# Tuning a helical minibinder against NSD3

The starting design is a 65-residue minibinder that rests its second and third helices against a portion of the histone-lysine N-methyltransferase NSD3. The interfaces described here are computer models, and every effect on binding is predicted from them rather than measured.

Target sequence: GKAGKKLHYKQIVWVKLGNYRWWPAEICNPRSVPLNIQGLKHDLGDFPVFFFGSHDYYWVHQGRVFPYVEGDKSFAEGQTSINKTFKKALEEAAKRFQELKAQRESKEALEIE

Starting binder: SKRERVRELYREGLRAIRQAPDGEARFEALMRAHEELSEVDPSGELKQVAMQYLRRAIIKIEERQ

Modelled complex:
């Protein structure tokens, strides 16, 4: 079930939570999440994400998941909430995105030698 | 006990979500539950399960709208 989107572990994404809210998360390997989460009922093809800000796991259908793009403000700008947890989530997602980008670039630099 | 308190907070959160008049109110109820659960269960082991079910409840409600 990944034909329409290219999704991978550790990818930062936006998750559609119902009709009115987008929330930033990281795609997780099902084998690496806590055991009590691994055992929760979910549909075939669902995969776990880790929500920034609230720091909880959720089994999500791929149709609710969209890639996080550096500098793209469209998902956050459409929301009027001043909730501190959402604000924390935005900050954490941006930091994590830069950490993953830096790790990939550092690995590539070492391989040139 | 911690388990009993988490169960109580879950029930309160679910009730608030079900009674909420719109999506903004449902989201606010979810975040309030998150804050209360985080205070009672700092390790997050029980909170994780409760949050999963509360988020599923929101999604199911909004799918019917």
């Amino acid at each position: 079930g990944k034909a329409g989107k290219k999704l991978h572990y550790k990818q930062i994404v936006w998750v559609k939570l119902g009709n009115y809210r987008w929330w930033p998360a990281e795609i997780c390997n099902p084998r690496s999440v806590p055991l009590n989460i691994q055992g929760l009922k979910h549909d075939l093809g669902d995969f776990p994400v880790f929500f920034f800000g609230s720091h909880d796991y959720y089994w999500v259908h791929q149709g609710r998941v969209f890639p996080y793009v550096e500098g793209d403000k469209s998902f956050a700008e459409g929301q009027t909430s001043i909730n501190k947890t959402f604000k924390k989530a935005l900050e954490e997602a941006a930091k994590r995105f830069q950490e993953l980008k830096a790790q990939r670039e550092s690995k590539e630099a070492l391989e040139i030698e | 006990s911690k388990r009993e308190r988490v169960r109580e907070l879950y029930r309160e959160g679910l009730r608030a979500i079900r009674q909420a008049p719109d999506g903004e109110a449902r989201f606010e109820a979810l975040m309030r539950a998150h804050e209360e659960l985080s205070e009672v269960d700092p390790s997050g082991e029980l909170k994780q399960v409760a949050m999963q079910y509360l988020r599923r409840a929101i999604i199911k409600i909004e799918e019917r709208q």

Helix 3 supplies most of the contact. Its Q48, M51, Q52 and R55 lie along the target strand running from H55 to W59, while E62 reaches the target loop at G18 and N19. From helix 2, the binder's F27 and M31 lean on the target's W23. Each step below mutates the current lead, the best design so far, and is compared with it.

## Along helix 3 and its flanks

The first step combines E35R in helix 2 with R56I in helix 3, and predicted affinity decreases. E35 only grazes the target's K84, and arginine there finds no lasting partner. R56 has more to lose, since it lies against the target's Y58 and hydrogen-bonds to the backbone of target K41. Isoleucine cannot make that bond and hardly reaches Y58. This is the likelier cause, though the pair cannot be separated.

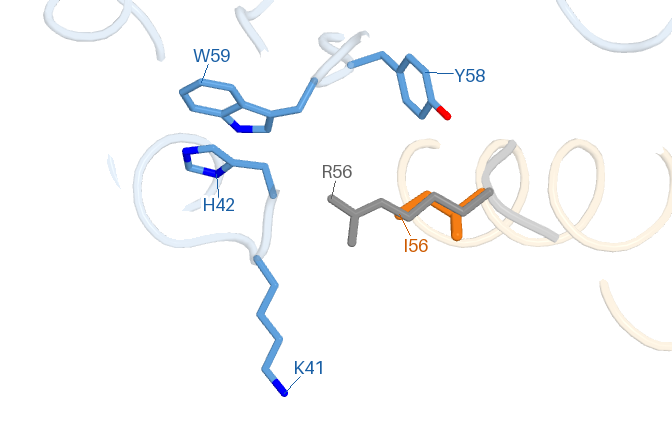
R56I near target K41 and Y58, with the old side chain in gray, the new one in orange and target residues in blue. The close-ups each come from a single predicted structure, whose polar contacts are dashed; the text follows the consensus of the predictions, so the two can differ.

With K47R, V49E and E62R, all in helix 3, the binder is predicted to bind much more weakly. In the current lead, K47 brushes target S54, V49 sits against target N36, and E62 hydrogen-bonds with target N19. The mutations add a charge at 49 and reverse one at 62. Either could be disruptive, but the variant cannot be placed reliably on the target, so its contacts are unknown.

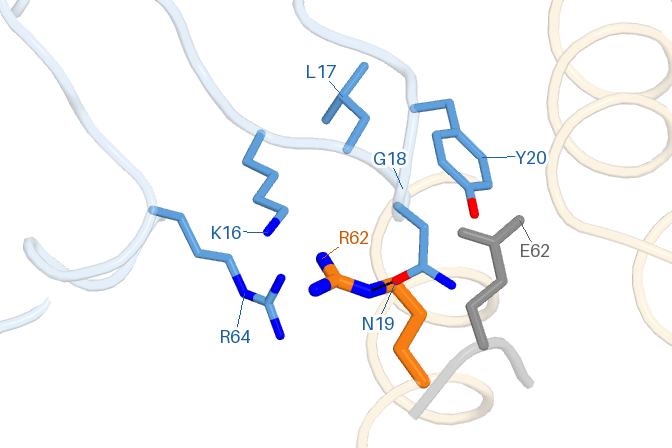
E62R beside the target loop containing G18, N19 and Y20.

Next come Q52R, R55S and I59Y, a set computed to be strongly unfavorable. All three original residues touch the target's Y58. R55 also contacts target F51, hydrogen-bonds to target S54 and forms a salt bridge with target D56. No dependable model of the complex emerges. Serine is probably too short to do arginine's job, and the larger side chains on either side may crowd the site.

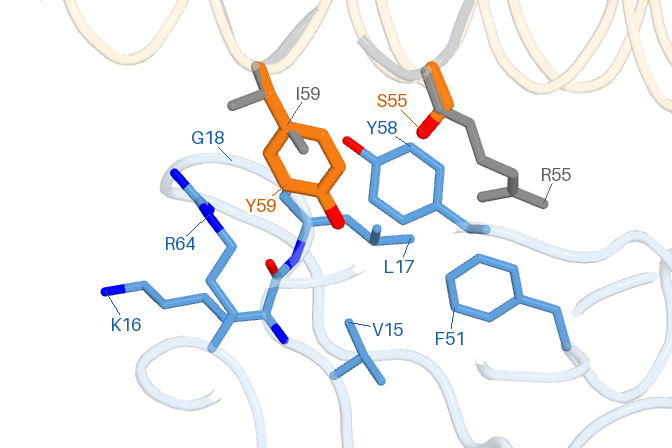
I59Y and R55S near target L17, F51, Y58 and R64, with the variant laid onto the earlier design's pose.

Pairing M51I with E62M makes predicted affinity decrease sharply. M51 normally lies against the target's D56, and a branched isoleucine may fit there less easily. Methionine at 62 removes the carboxylate that can accept a hydrogen bond from the backbone of target N19. The variant's position is too uncertain to confirm either explanation.

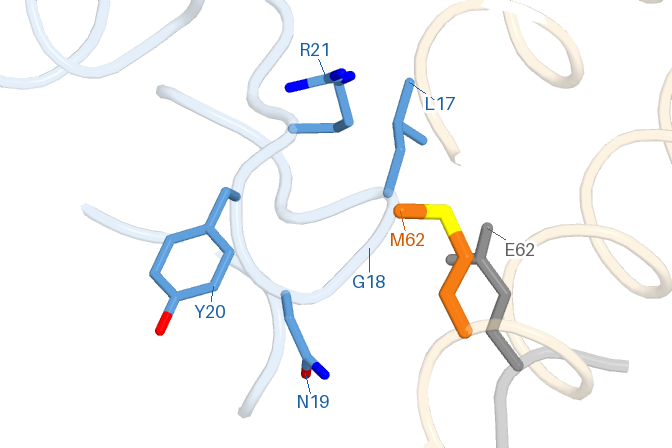
E62M with the target loop from L17 to R21.

E63Q, near the end of helix 3, leaves predicted affinity about the same. The glutamate forms a salt bridge with the target's R64, whereas the neutral glutamine only skims that residue. The bridge seems to contribute little, as often happens where water competes for both charges. The starting design remains the current lead.

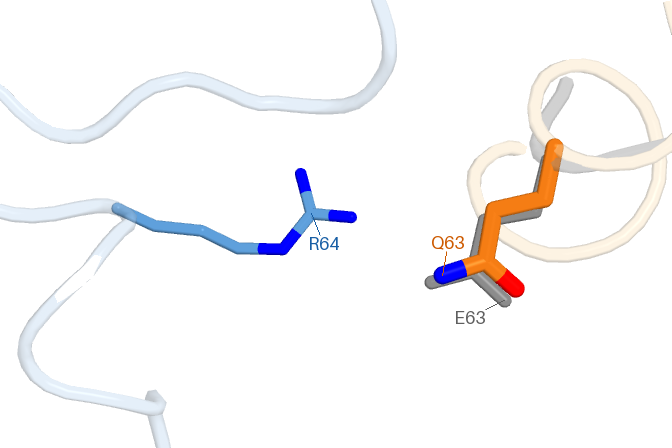
E63Q opposite the target's R64.

## Helix 2 and the target's loops

F27M, R55L and E62V together are predicted to bind far worse. Before mutation, F27 nestles against the target's R21, W23 and N83, while R55 and E62 make polar links to target D56 and N19, respectively. Leucine and valine side chains cannot reproduce those links. That may be why no convincing binding arrangement appears, but the loss cannot be assigned to one mutation.

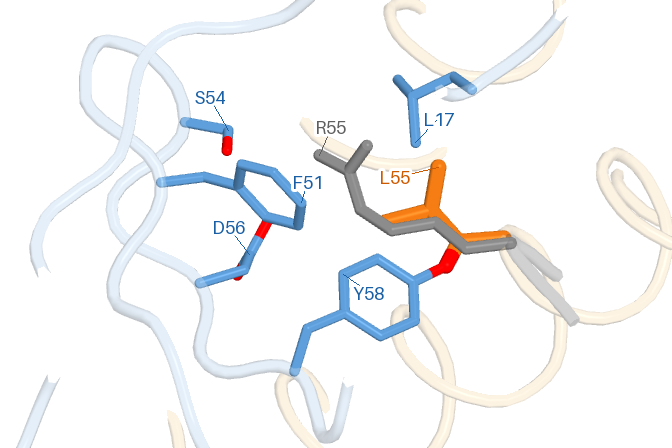
R55L among the target's F51, S54, D56 and Y58.

The helix 2 mutation E35L is computed to be roughly neutral. A glancing contact with the target's K84 gives way to an equally faint one with its T85. Position 35 appears too peripheral for a hydrophobic side chain to bury much surface, and the mutation is not kept.

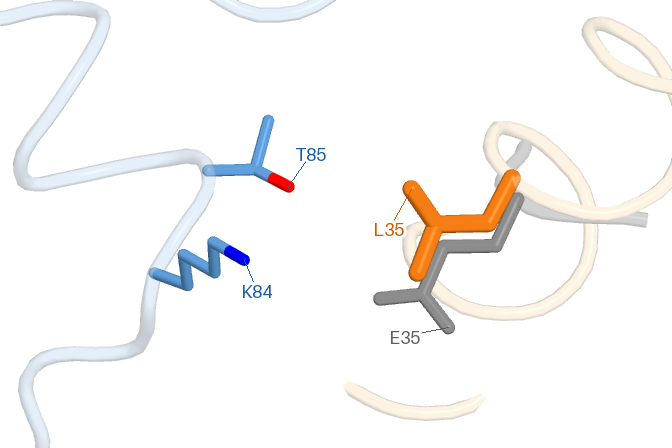
E35L next to target K84 and T85.

Predicted affinity decreases with V49I and E62Q. The isoleucine gives up valine's contact with target N36 and only brushes target L40. Glutamine at 62 still rests on the target's G18, but the hydrogen bonding with its N19 disappears. Both mutations look conservative, yet each removes an interaction, and either could account for the decline.

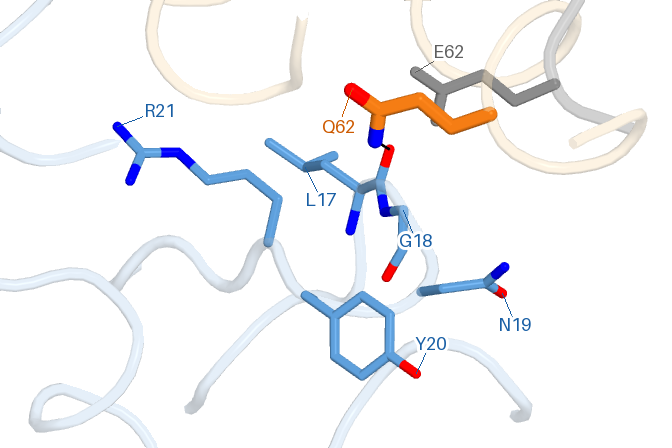
E62Q alongside target G18, N19 and Y20.

The following step joins F27M to E62I and is predicted to bind much more weakly. It removes the aromatic ring that meets target W23 and puts a branched hydrocarbon where glutamate meets the backbone of target N19. The new contacts cannot be read with confidence. Position 62 is a reasonable suspect, having changed in several weakened variants, although so far always alongside other mutations.

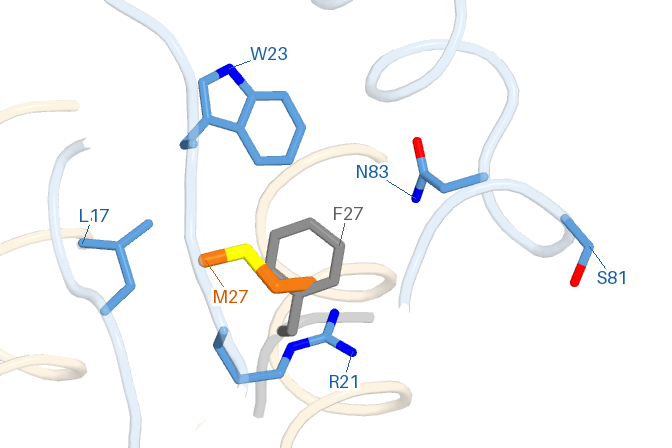
F27M near the target's R21, W23 and N83.

## Around the target's central strand

Y53F removes a hydroxyl group from helix 3, with little change in predicted affinity. The tyrosine just reaches the target's L40, and phenylalanine makes no persistent contact. The binder's Q48 also loses its hydrogen bond to the backbone of target H55, apparently at little cost. Tyrosine stays.

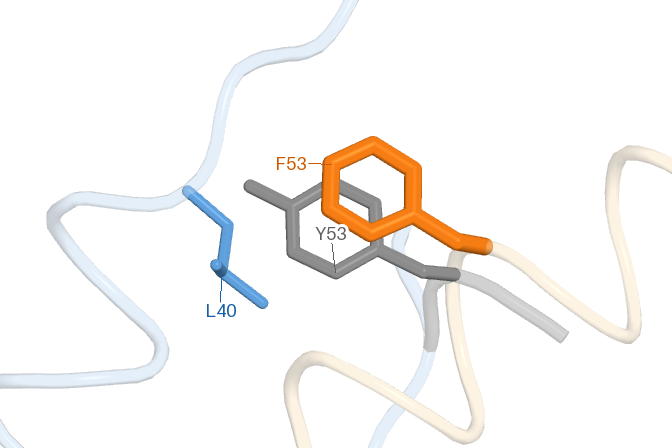
Y53F beside the target's L40.

With R56K and I59V, the binder is predicted to bind more tightly. Lysine preserves arginine's contact with target Y58 and its hydrogen bond to the backbone of target K41. The smaller valine settles against the target's L17, where isoleucine touches its Y58 and R64. Elsewhere, binder R55 also gains contact with L17, and binder Q65 hydrogen-bonds to target Y20. Trimming these side chains may let the helix sit closer to the loop, though neither is tested alone. This variant becomes the current lead.

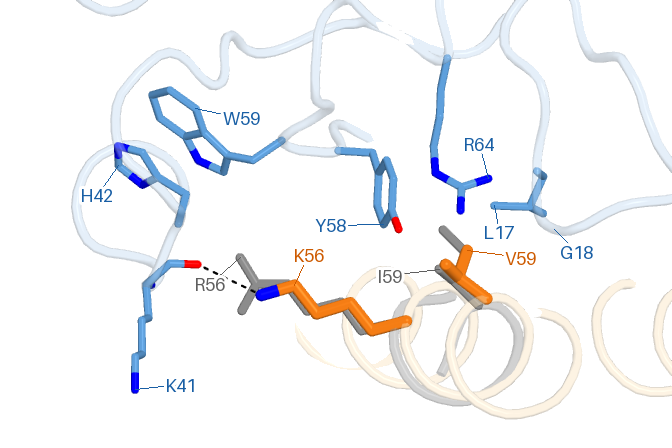
R56K and I59V with target L17, K41, Y58 and R64.

H34N, K47R and E62D are added next, and predicted affinity increases. In helix 2, H34 simply rests on the target's S54, whereas asparagine hydrogen-bonds to its backbone. Arginine at 47 turns lysine's faint touch into hydrogen bonding with the backbone of target S54 and H55. Aspartate at 62 keeps the charge and the links to target G18 and N19, though it no longer touches target Y20.

Binder M31 also picks up contact with target S54, while F27 and M31 leave target N83 and Q65 loses its bond to target Y20. The new backbone bonds plausibly outweigh these losses, but the credit belongs to the group. All three mutations are carried forward.

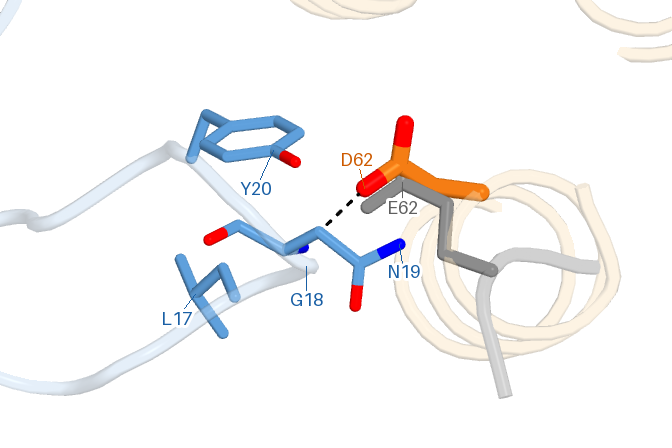
E62D at the target loop from L17 to Y20.

The combination of Q48E and R55D is computed to be highly unfavorable. Both positions adjoin the target's D56, which Q48 touches and R55 holds in a salt bridge. The mutations remove that bridge and bring negative charges toward an acidic residue. Repulsion is a natural explanation, although there is no trustworthy structure to show it.

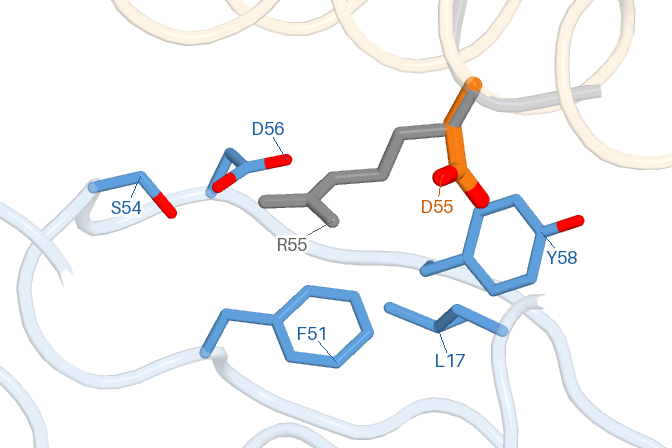
R55D near target F51, D56 and Y58, with the variant superimposed on the earlier design's pose.

Q48L, made alone, is predicted to bind better. Leucine lies against the same target residues as glutamine, I37, D56 and Y57, but gives up the hydrogen bonds to the backbone of target H55 and Y57. Nonpolar packing seems to be worth more here, perhaps because an amide must shed its water before it can bond.

Other contacts shift too. Binder F27 trades target R21 for Y20, D62 gains packing against target N19, and K56 loses its bond to target K41. Q48L joins the current lead.

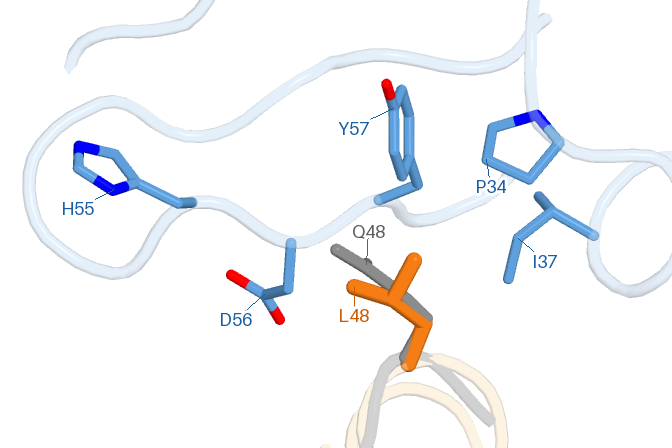
Q48L with the target's I37, D56 and Y57.

Predicted affinity decreases steeply for G23M plus R55M. G23 in helix 2 scarcely meets the target's Y20, so methionine adds bulk where there was no side chain. At 55, methionine could in principle keep some of arginine's packing against target L17, F51 and Y58, but it cannot form the salt bridge to target D56. The model settles on no reliable placement, leaving both mutations under suspicion.

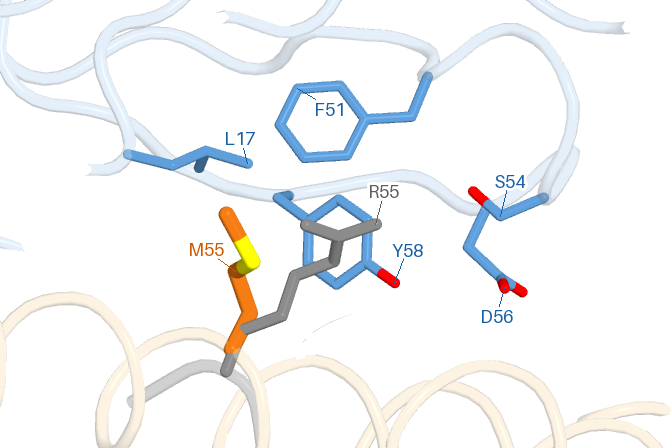
R55M amid target L17, F51, D56 and Y58.

A variant carrying F27K, M51H and Q52M is predicted to bind far worse. In the current lead, F27 sits against target Y20 and W23, M51 against target D56, and Q52 against target L40 and Y58. Putting a charge at the aromatic patch while reshaping the middle of helix 3 may disturb both helices' footing, but the resulting complex is too uncertain to tell.

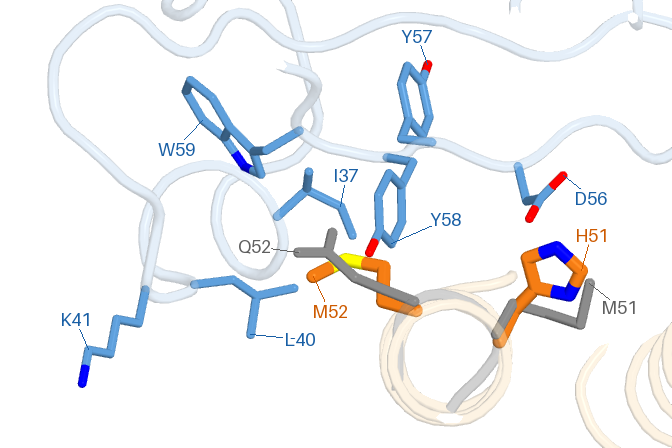
Q52M and M51H near target L40, D56 and Y58, with the variant overlaid on the earlier design's pose.

## The surfaces near target N19, W23 and S54

On its own, D62L is predicted to bind more weakly. Leucine still touches the target's G18 but loses aspartate's packing on target N19 and the hydrogen bond to its backbone. Binder E24 and F27 also move from target Y20 to R21, where E24 forms a salt bridge. This step isolates position 62 and suggests that the loop's exposed backbone suits a carboxylate better than a hydrocarbon, in keeping with the earlier variants.

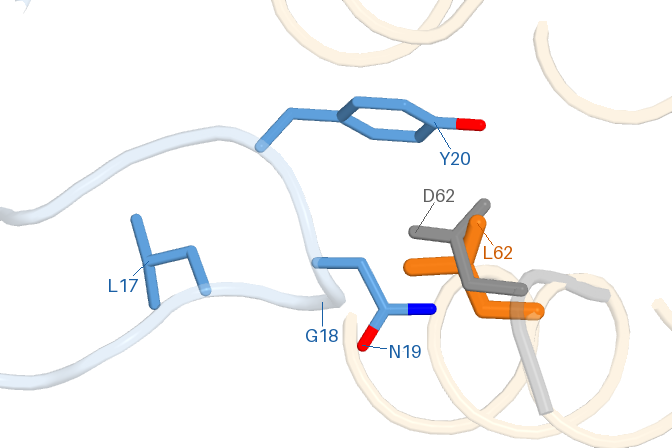
D62L facing target G18, N19 and Y20.

F27M by itself leaves predicted affinity essentially unchanged. Methionine covers the target's Y20 and W23 as phenylalanine does, so a ring appears optional. This hints that its companions caused the earlier losses, although those variants came from a different lead. Binder E24 loses contact with target Y20, and D62 loses its packing and hydrogen bond with target N19. The contacts do not explain why that costs so little. F27 is retained.

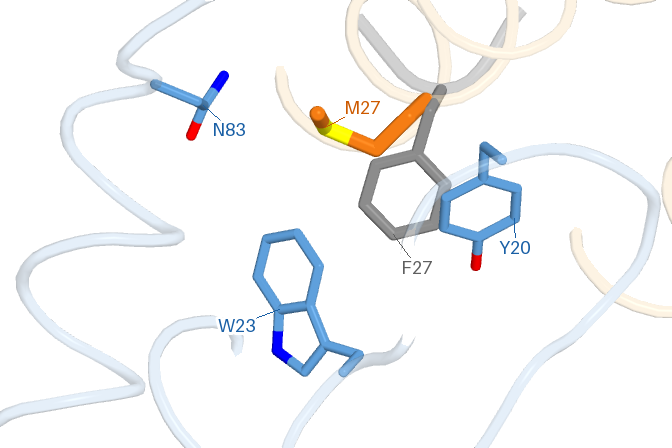
F27M beside target Y20, W23 and N83.

R26I together with R47Y is computed to be strongly unfavorable. R26 in helix 2 has no regular partner on the target, while R47 hydrogen-bonds to the backbone of target S54 and H55. Tyrosine probably cannot replace arginine's spread of hydrogen-bond donors. With no credible bound structure, however, an effect of R26I on the binder itself remains possible.

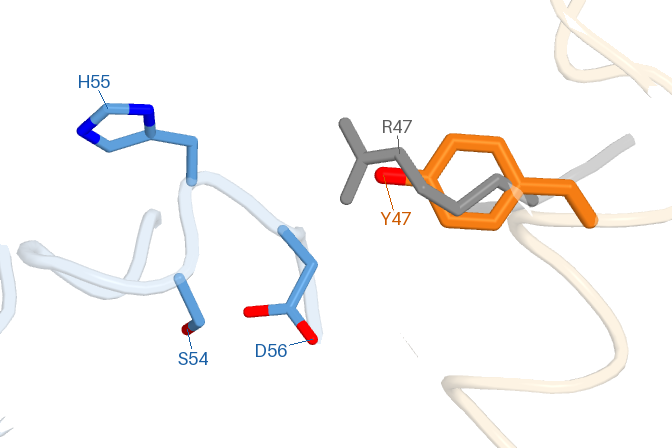
R47Y next to the target's S54, H55 and D56.

## The whole interface

The best design overall is the lead established by Q48L, carrying H34N, K47R, Q48L, R56K, I59V and E62D. It is predicted to bind far more tightly than the starting design, and its interface is modelled with confidence.

Final binder: SKRERVRELYREGLRAIRQAPDGEARFEALMRANEELSEVDPSGELRLVAMQYLRKAIVKIDERQ

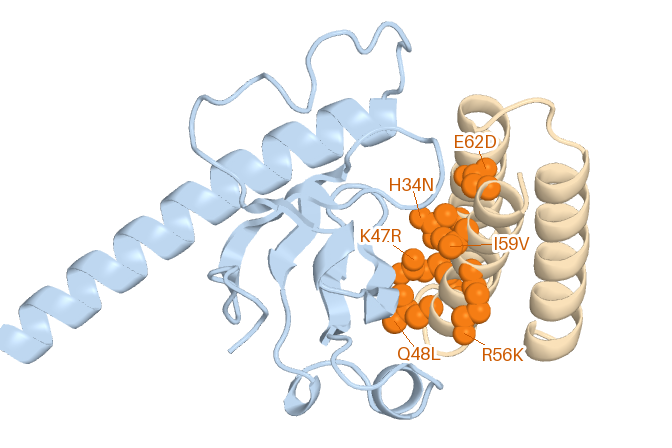
The final complex, with the target in pale blue, the binder in pale orange and the side chains that differ from the start as orange spheres.

The predictions favor a binder that combines nonpolar packing with polar groups directed at the target's backbone. Leucine suits position 48 against target I37 and Y57. Phenylalanine or methionine serves at 27, joining binder M31 on target W23. Valine at 59, introduced with lysine at 56, fits against target L17.

Among polar residues, the predictions favor asparagine at 34 and arginine at 47, tested as part of one group, for bonding to the backbone around target S54. They also favor an acidic side chain at 62 beside target N19. Arginine at 55, bridging to target D56, looks central: every variant replacing it is predicted to bind far worse, though each carries other mutations.

The changes to avoid, on these predictions, are replacing R55, making position 62 hydrophobic and clustering negative charges near target D56. The single mutations tried at the binder's peripheral positions 35, 53 and 63 make little computed difference.